Researcher: The site on this LuxR family transcriptional regulator from Filimonas is a largely nonpolar stretch of helix followed by a loop with a few polar groups. How does a nanobody cover that greasy surface while giving the polar groups partners? Here are the sequences, each numbered sequentially rather than by an antibody scheme.

Target: MEKALRKQLIEEAKNKKSVMGVLSLKNTLTGKQYIEGSLNTDALVNRIRFSLKNGLLKNEALQKDWQELGESCFVFEVVHIVKRDEKLYTNYSKEIQKATTAVIAQQIISNGLLYNEL

Starting nanobody: EVQLVESGGGLVQAGESLRLSCAASGSIYNAKYVGWYRQPPGKQREGVAAIIKGIEAFYAESVKGRFAISKANAKNTVYLQMNSLRPEDTAVYYCKVNKDKKEYWGQGTQVTVSS

Predicted starting complex, target first:
Amino acid sequence: MEKALRKQLIEEAKNKKSVMGVLSLKNTLTGKQYIEGSLNTDALVNRIRFSLKNGLLKNEALQKDWQELGESCFVFEVVHIVKRDEKLYTNYSKEIQKATTAVIAQQIISNGLLYNEL
Amino acid sequence: EVQLVESGGGLVQAGESLRLSCAASGSIYNAKYVGWYRQPPGKQREGVAAIIKGIEAFYAESVKGRFAISKANAKNTVYLQMNSLRPEDTAVYYCKVNKDKKEYWGQGTQVTVSS
Repeated sequence: MEKALRKQLIEEAKNKKSVMGVLSLKNTLTGKQYIEGSLNTDALVNRIRFSLKNGLLKNEALQKDWQELGESCFVFEVVHIVKRDEKLYTNYSKEIQKATTAVIAQQIISNGLLYNEL
Repeated sequence: EVQLVESGGGLVQAGESLRLSCAASGSIYNAKYVGWYRQPPGKQREGVAAIIKGIEAFYAESVKGRFAISKANAKNTVYLQMNSLRPEDTAVYYCKVNKDKKEYWGQGTQVTVSS
């Protein structure tokens, strides 16, 4: 964990721009997903992975499945990218919230399984 | 505990309209989402429309512009207005409510659209 985390932080520091958008953490055995939007999806991945590895994630169902099935059964993926505009900071948080809601709605419509406690 | 009872299905001709109702036995004001699903003959159940708390209604591409979901909290009822019906809309339609971290389903109502 410490070496992988340290390496990931070094890679993030080398990258001057972070990807904004909507992250999915998918249980590959069940297809069940956790969806969260972020201004910095790399940092969100790190925070979620750290919380899961230490038993600290507030989402109890996701934490339980991670502990029972193991990290190798889960995949992090950015499923929607919100592009930066030259008009820096005009409702990026709101735009990300809208995109996150749309991804969750699409899962609900497709009868997809969600860890999200709506 | 919430019980859901769908009604309003039936046999109609292509191009006509139907309104489905889903009466809930308890309050749906605090539901995290409500939705309509359908199971066409010989196919898996698919989503049609949903209202997620705090956002606008969301629709499957195949029904956008033709179907409208609504929720009447005072009546504890979810509606699906179905306009410009097509034979491929033929299915058993189910209401779903997600409340208090539980999902509730109705028994379904048959909609048959003849050409």

Modeller: Every structure and every effect on binding here comes from computation, not experiment. In the starting model, the nanobody's CDR2 lies along the target helix at T101, A105 and I108, CDR1 meets I108 and L118, and CDR3 reaches N111 and E117. Framework residues Y37 and G47 hydrogen-bond to the backbone of target I108 and I109. This nanobody is our first working design.

Researcher: What does Y to Q at position 33, in CDR1, do?

Modeller: Predicted affinity is lower. The tyrosine rests against target I108 and L118, and with glutamine the complex cannot be placed reliably. A flexible amide is probably a poor substitute for a broad ring against those aliphatic side chains.

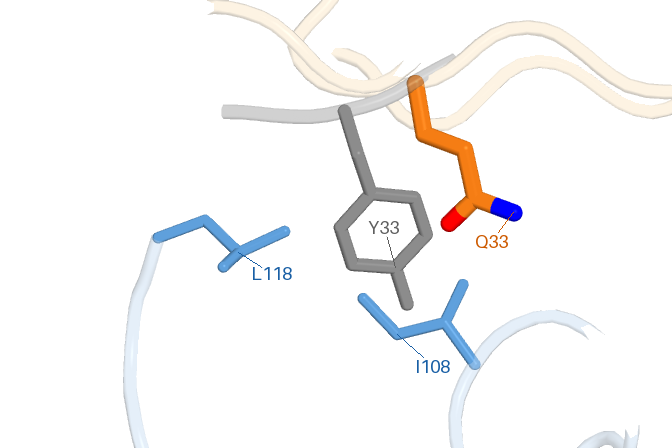
Y to Q at position 33 near target I108 and L118, with the old side chain gray, the new one orange and target residues blue. Dashes in these pictures mark polar contacts in a single prediction; the text goes by what most predictions agree on, which may be fewer bonds.

Researcher: And Y to D at position 33?

Modeller: That mutant ranks far lower, and its placement is uncertain. Aspartate is shorter still and would bring a charge toward target I108 and L118, which cannot compensate it for the water it would shed.

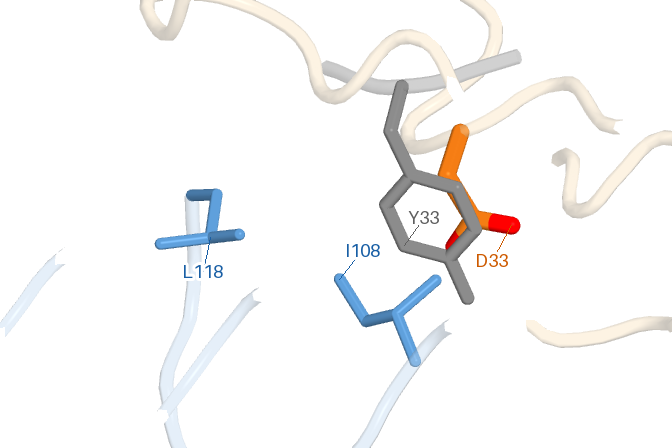
Y to D at position 33, with target I108 and L118.

Researcher: What about Y to G at position 33 with K to P at position 101, in CDR3?

Modeller: The modelled interaction gets much weaker, with no dependable structure. Glycine removes the ring from target I108 and L118, while proline removes the lysine that forms a salt bridge with target E117 and constrains the loop. Either could be costly.

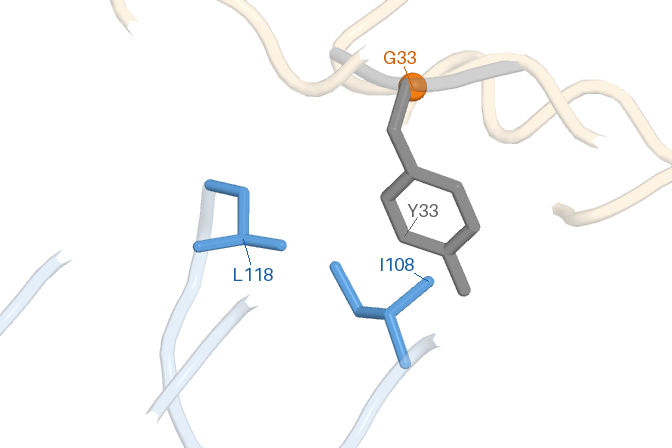
Y to G at position 33, laid onto the earlier design's pose, with target I108 and L118.

Researcher: How does I to L at position 52, in CDR2, fare?

Modeller: Predicted affinity is essentially unchanged, so the working design stays. Isoleucine contacts target A105 and I108, and leucine keeps only I108. The position seems to tolerate a differently branched side chain of the same size.

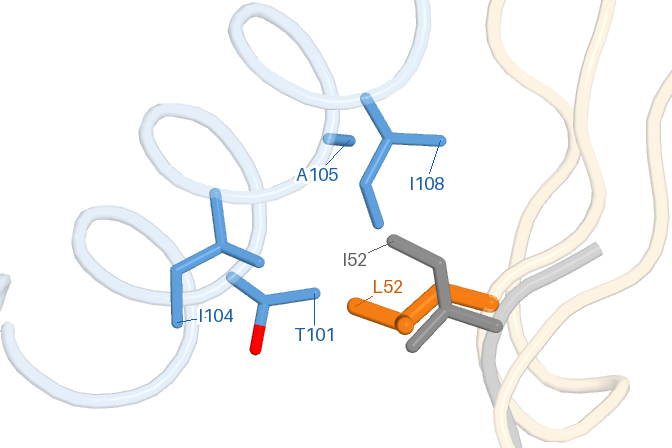
I to L at position 52, with target T101, I104, A105 and I108.

Researcher: Take A to R at position 50, in CDR2, with K to R at position 101.

Modeller: This ranks far lower and yields no trustworthy arrangement. The nanobody's A50 just grazes target I108 and I109, so a long, charged arginine may crowd a nonpolar spot. The other mutation keeps the positive charge that pairs with target E117 and looks milder, but this mutant doesn't separate them.

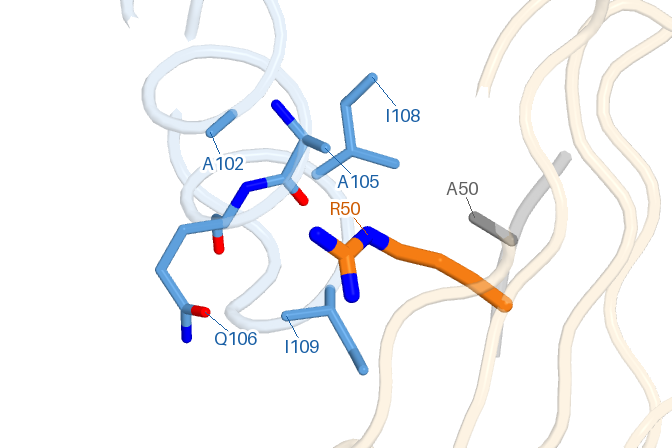
A to R at position 50, with target A102, A105, Q106, I108 and I109.

Researcher: What happens with I to P at position 55 and F to Q at position 58, both in CDR2?

Modeller: Predicted affinity is much lower, and the docking becomes unclear. In the working design, I55 leans on target T101 and F58 covers target A105. Glutamine gives up a flat nonpolar face and proline may distort the loop, so both are suspects.

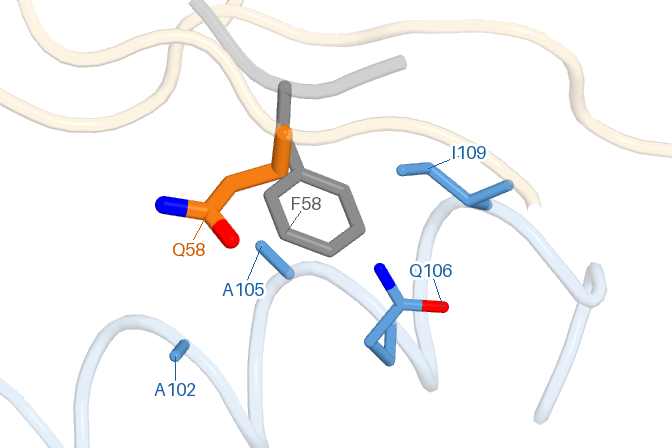
F to Q at position 58, with target A102, A105, Q106 and I109.

Researcher: Suppose we combine Y to G at position 33, I to P at position 52 and F to G at position 58.

Modeller: The modelled interaction gets far weaker, and no reliable complex emerges. Those side chains together cover target A105, I108 and L118. Stripping them back probably leaves too little nonpolar surface, and the glycines and proline may also reshape the loops.

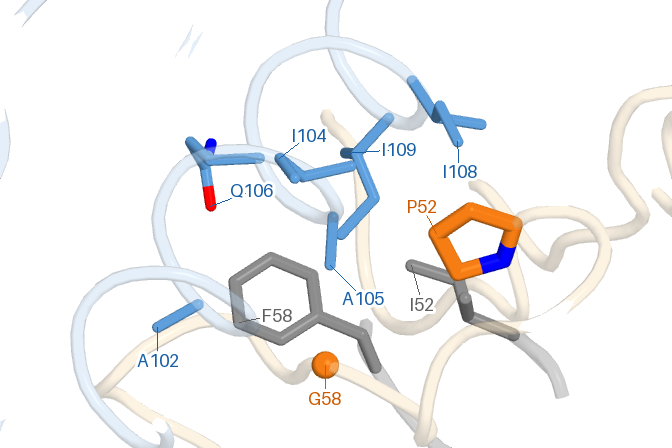
I to P at position 52 and F to G at position 58, with target A102, I104, A105, Q106, I108 and I109.

Researcher: And I to D at position 55 with N to Y at position 98, in CDR3?

Modeller: This mutant ranks higher and becomes the working design. Aspartate gives up the isoleucine's contact with target T101, and neither asparagine nor tyrosine at position 98 touches the target consistently. The contacts don't explain the gain, though the isoleucine appears dispensable.

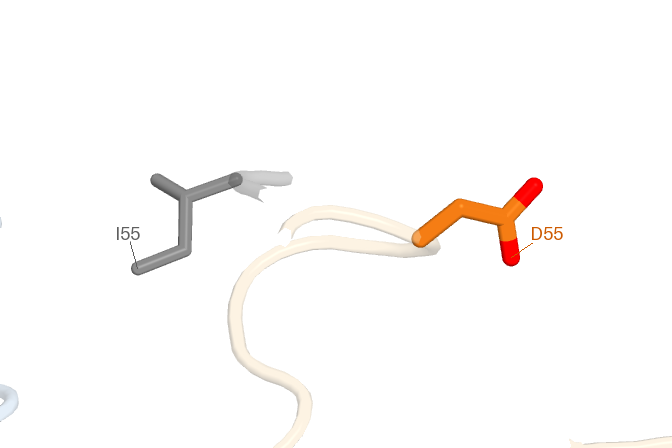
I to D at position 55, with the old binder laid onto the new pose and no target residue close enough to draw.

Researcher: What about I to Y at position 52, plus K to R at both positions 101 and 102 in CDR3?

Modeller: Predicted affinity is higher, and all three mutations carry forward. Where isoleucine met target A105 and I108, tyrosine also reaches T101, I104 and L118, spanning helix and loop. The nanobody's Y37 gains contact with target I109, while its K32 loses a hydrogen bond to the L118 backbone.

The nanobody's residue 101, already only brushing target E117 in the working design, does the same as arginine, and residue 102 has no lasting contact either way. The ring's wider coverage is the likeliest cause, though it isn't isolated.

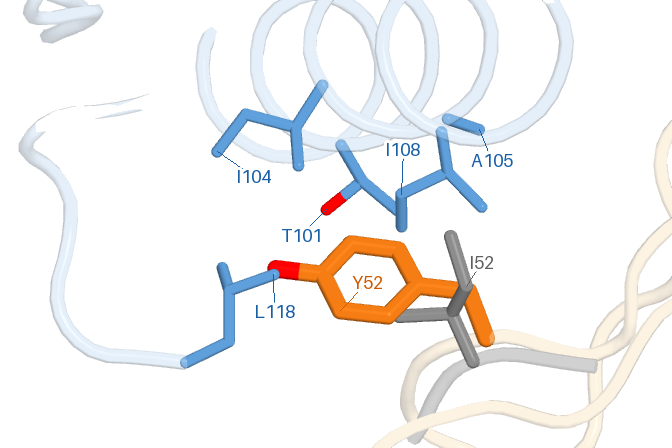
I to Y at position 52, with target T101, I104, A105, I108 and L118.

Researcher: How about Y to F at position 52 with F to L at position 58?

Modeller: The pair ranks far lower, leaving the binding geometry unresolved. Position 52 loses only a hydroxyl, while position 58 loses the ring that now lies over target T101, A102 and A105. Leucine may cover that patch poorly, but the hydroxyl could matter too.

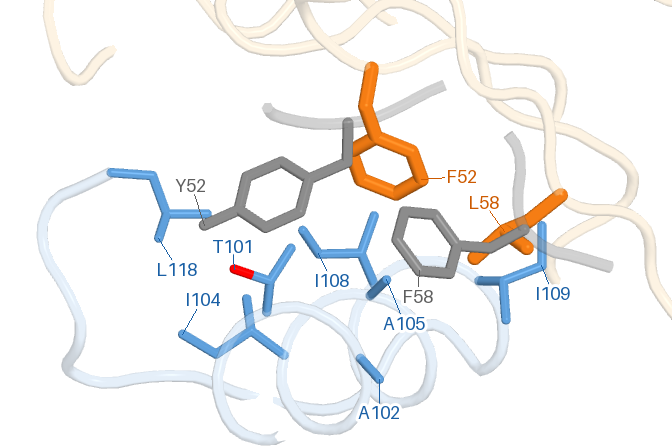
Y to F at position 52 and F to L at position 58, with target T101, A102, I104, A105, I108, I109 and L118.

Researcher: What does E to N at position 56, in CDR2, do?

Modeller: The modelled interaction gets stronger, so asparagine joins the working design. Neither side chain has a persistent target contact. Removing a negative charge beside the nanobody's D55 might settle the loop, but that is conjecture.

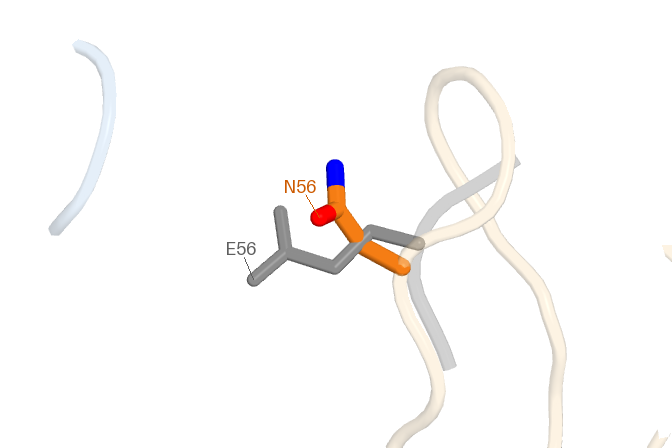
E to N at position 56, with no target residue close enough to draw.

Researcher: And Y to F at position 33?

Modeller: Predicted affinity is lower, although phenylalanine still sits against target I108 and L118. The hydroxyl seems to contribute something these contacts don't reveal.

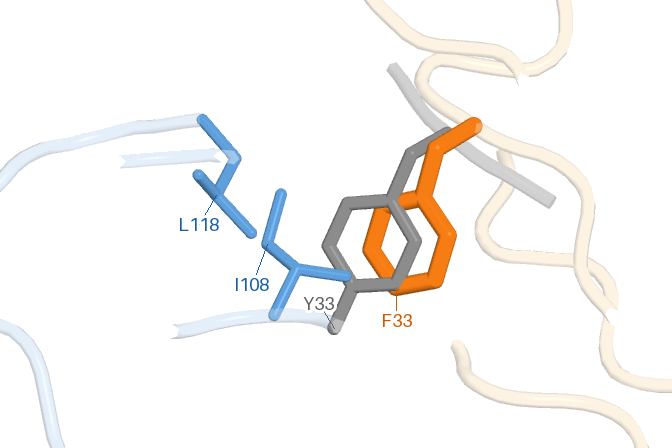
Y to F at position 33, with target I108 and L118.

Researcher: Consider Y to S at position 52 with K to T at position 53, also in CDR2.

Modeller: That ranks far lower, without a credible bound structure. Serine keeps a hydroxyl but cannot stretch from target T101 to L118 as tyrosine does. Threonine also shortens the lysine that rests on target T101, so both may leave the helix exposed.

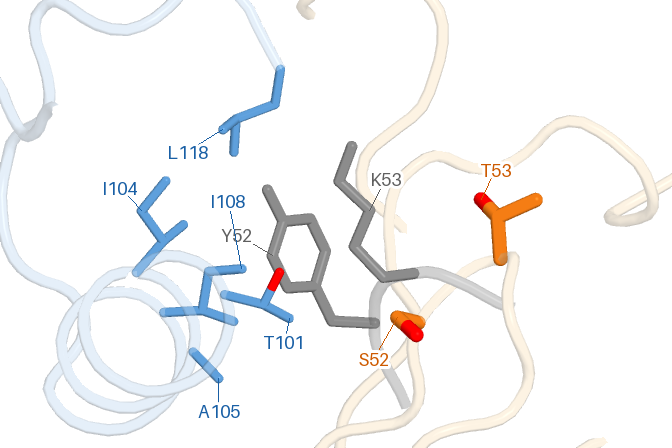
Y to S at position 52 and K to T at position 53, laid onto the earlier design's pose, with target T101, I104, A105, I108 and L118.

Researcher: What about Y to W at position 33 with F to W at position 58?

Modeller: The modelled interaction gets much weaker, and the fit is undetermined. The existing rings lie against target I108 and L118 and against T101, A102 and A105, respectively. Tryptophan is aromatic too, but may be too bulky for one or both places.

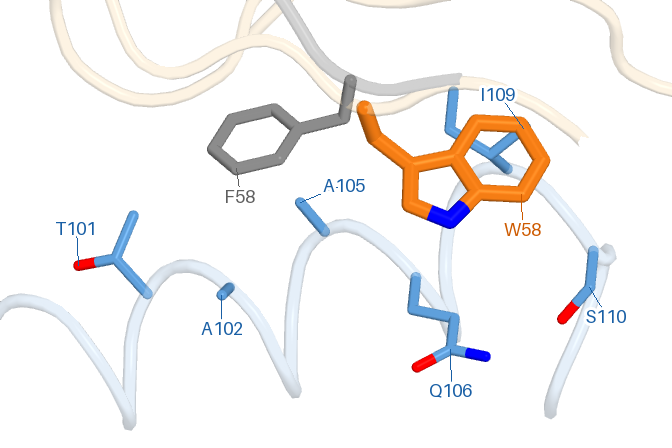
F to W at position 58, with target T101, A102, A105, Q106, I109 and S110.

Researcher: Take Y to E at position 52, Y to N at position 59 in CDR2, and R to A at position 101.

Modeller: Predicted affinity is far lower, and the partners have no well-defined arrangement. The nanobody's Y59 only skims target Q106 and I109, as its R101 skims E117. Glutamate would put a charge on the broad, mostly nonpolar patch under Y52, making it the main suspect.

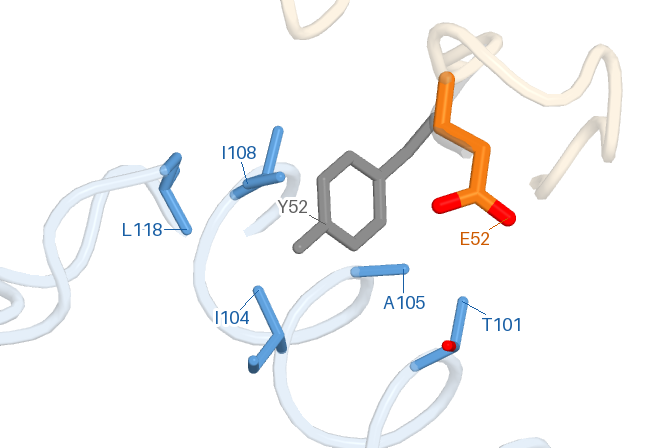
Y to E at position 52, laid onto the earlier design's pose, with target T101, I104, A105, I108 and L118.

Researcher: How does F to H at position 58 fare?

Modeller: It ranks lower. Histidine keeps target A102 and A105 but loses T101, and a new contact between the nanobody's A50 and target I109 doesn't compensate. A smaller, more polar ring probably suits those methyl groups less well.

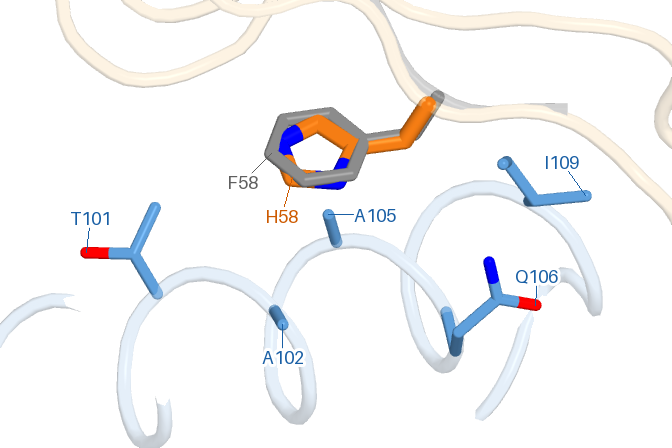
F to H at position 58, with target T101, A102, A105, Q106 and I109.

Researcher: And K to Q at position 53, F to L at position 58 and K to L at position 96, in CDR3?

Modeller: The modelled interaction gets far weaker, and the placement is unreliable. These mutations replace the lysine against target T101, the ring over the helix and the lysine that hydrogen-bonds to target N111, a bond leucine's side chain cannot make. Both mutants with leucine at position 58 fare badly, but each has other mutations.

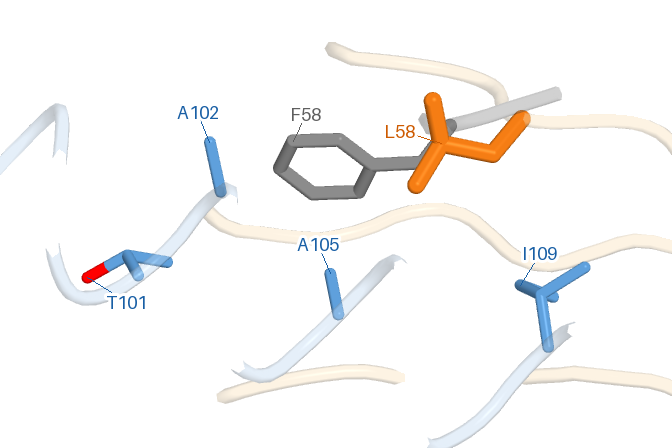
F to L at position 58, with target T101, A102, A105 and I109.

Researcher: Which design comes out best overall?

Modeller: The working design with Y52, D55, N56, Y98, R101 and R102. It ranks far higher than the start and has a confidently predicted interface, in which Y98 now contacts target L118.

Its sequence is: EVQLVESGGGLVQAGESLRLSCAASGSIYNAKYVGWYRQPPGKQREGVAAIYKGDNAFYAESVKGRFAISKANAKNTVYLQMNSLRPEDTAVYYCKVYKDRREYWGQGTQVTVSS

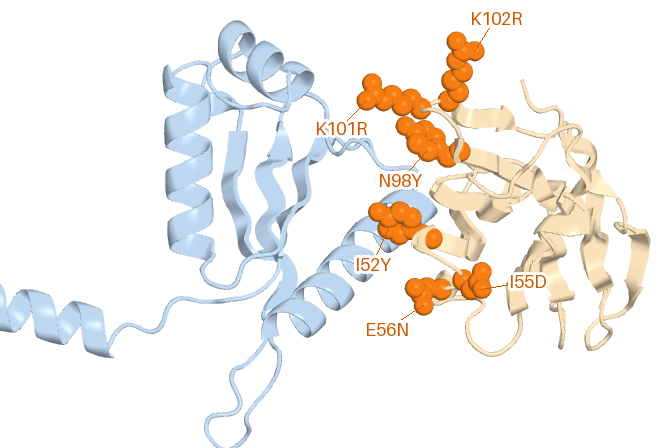
The whole final complex, with the target pale blue, the nanobody pale orange and side chains that differ from the start as orange spheres.

Researcher: So what does this target want from a binder?

Modeller: The predictions favor well-fitted aromatic rings on its nonpolar surface: tyrosine at nanobody position 33 against I108 and L118, tyrosine at 52 reaching from the helix to L118, and phenylalanine at 58 over T101, A102 and A105. Around them, the nanobody's K32 and Y98 meet L118, K53 meets T101, K96 hydrogen-bonds to N111, and Y37 and G47 hold the target backbone, though none of these is tested alone. Positions 55 and 56 accept small polar side chains, and a firm salt bridge to target E117 seems unnecessary.

They disfavor glutamine, aspartate or even phenylalanine at position 33, and histidine at 58. Combined mutations also caution against small or charged residues at 52, arginine at 50, and glycine, leucine, glutamine or tryptophan in place of the ring at 58.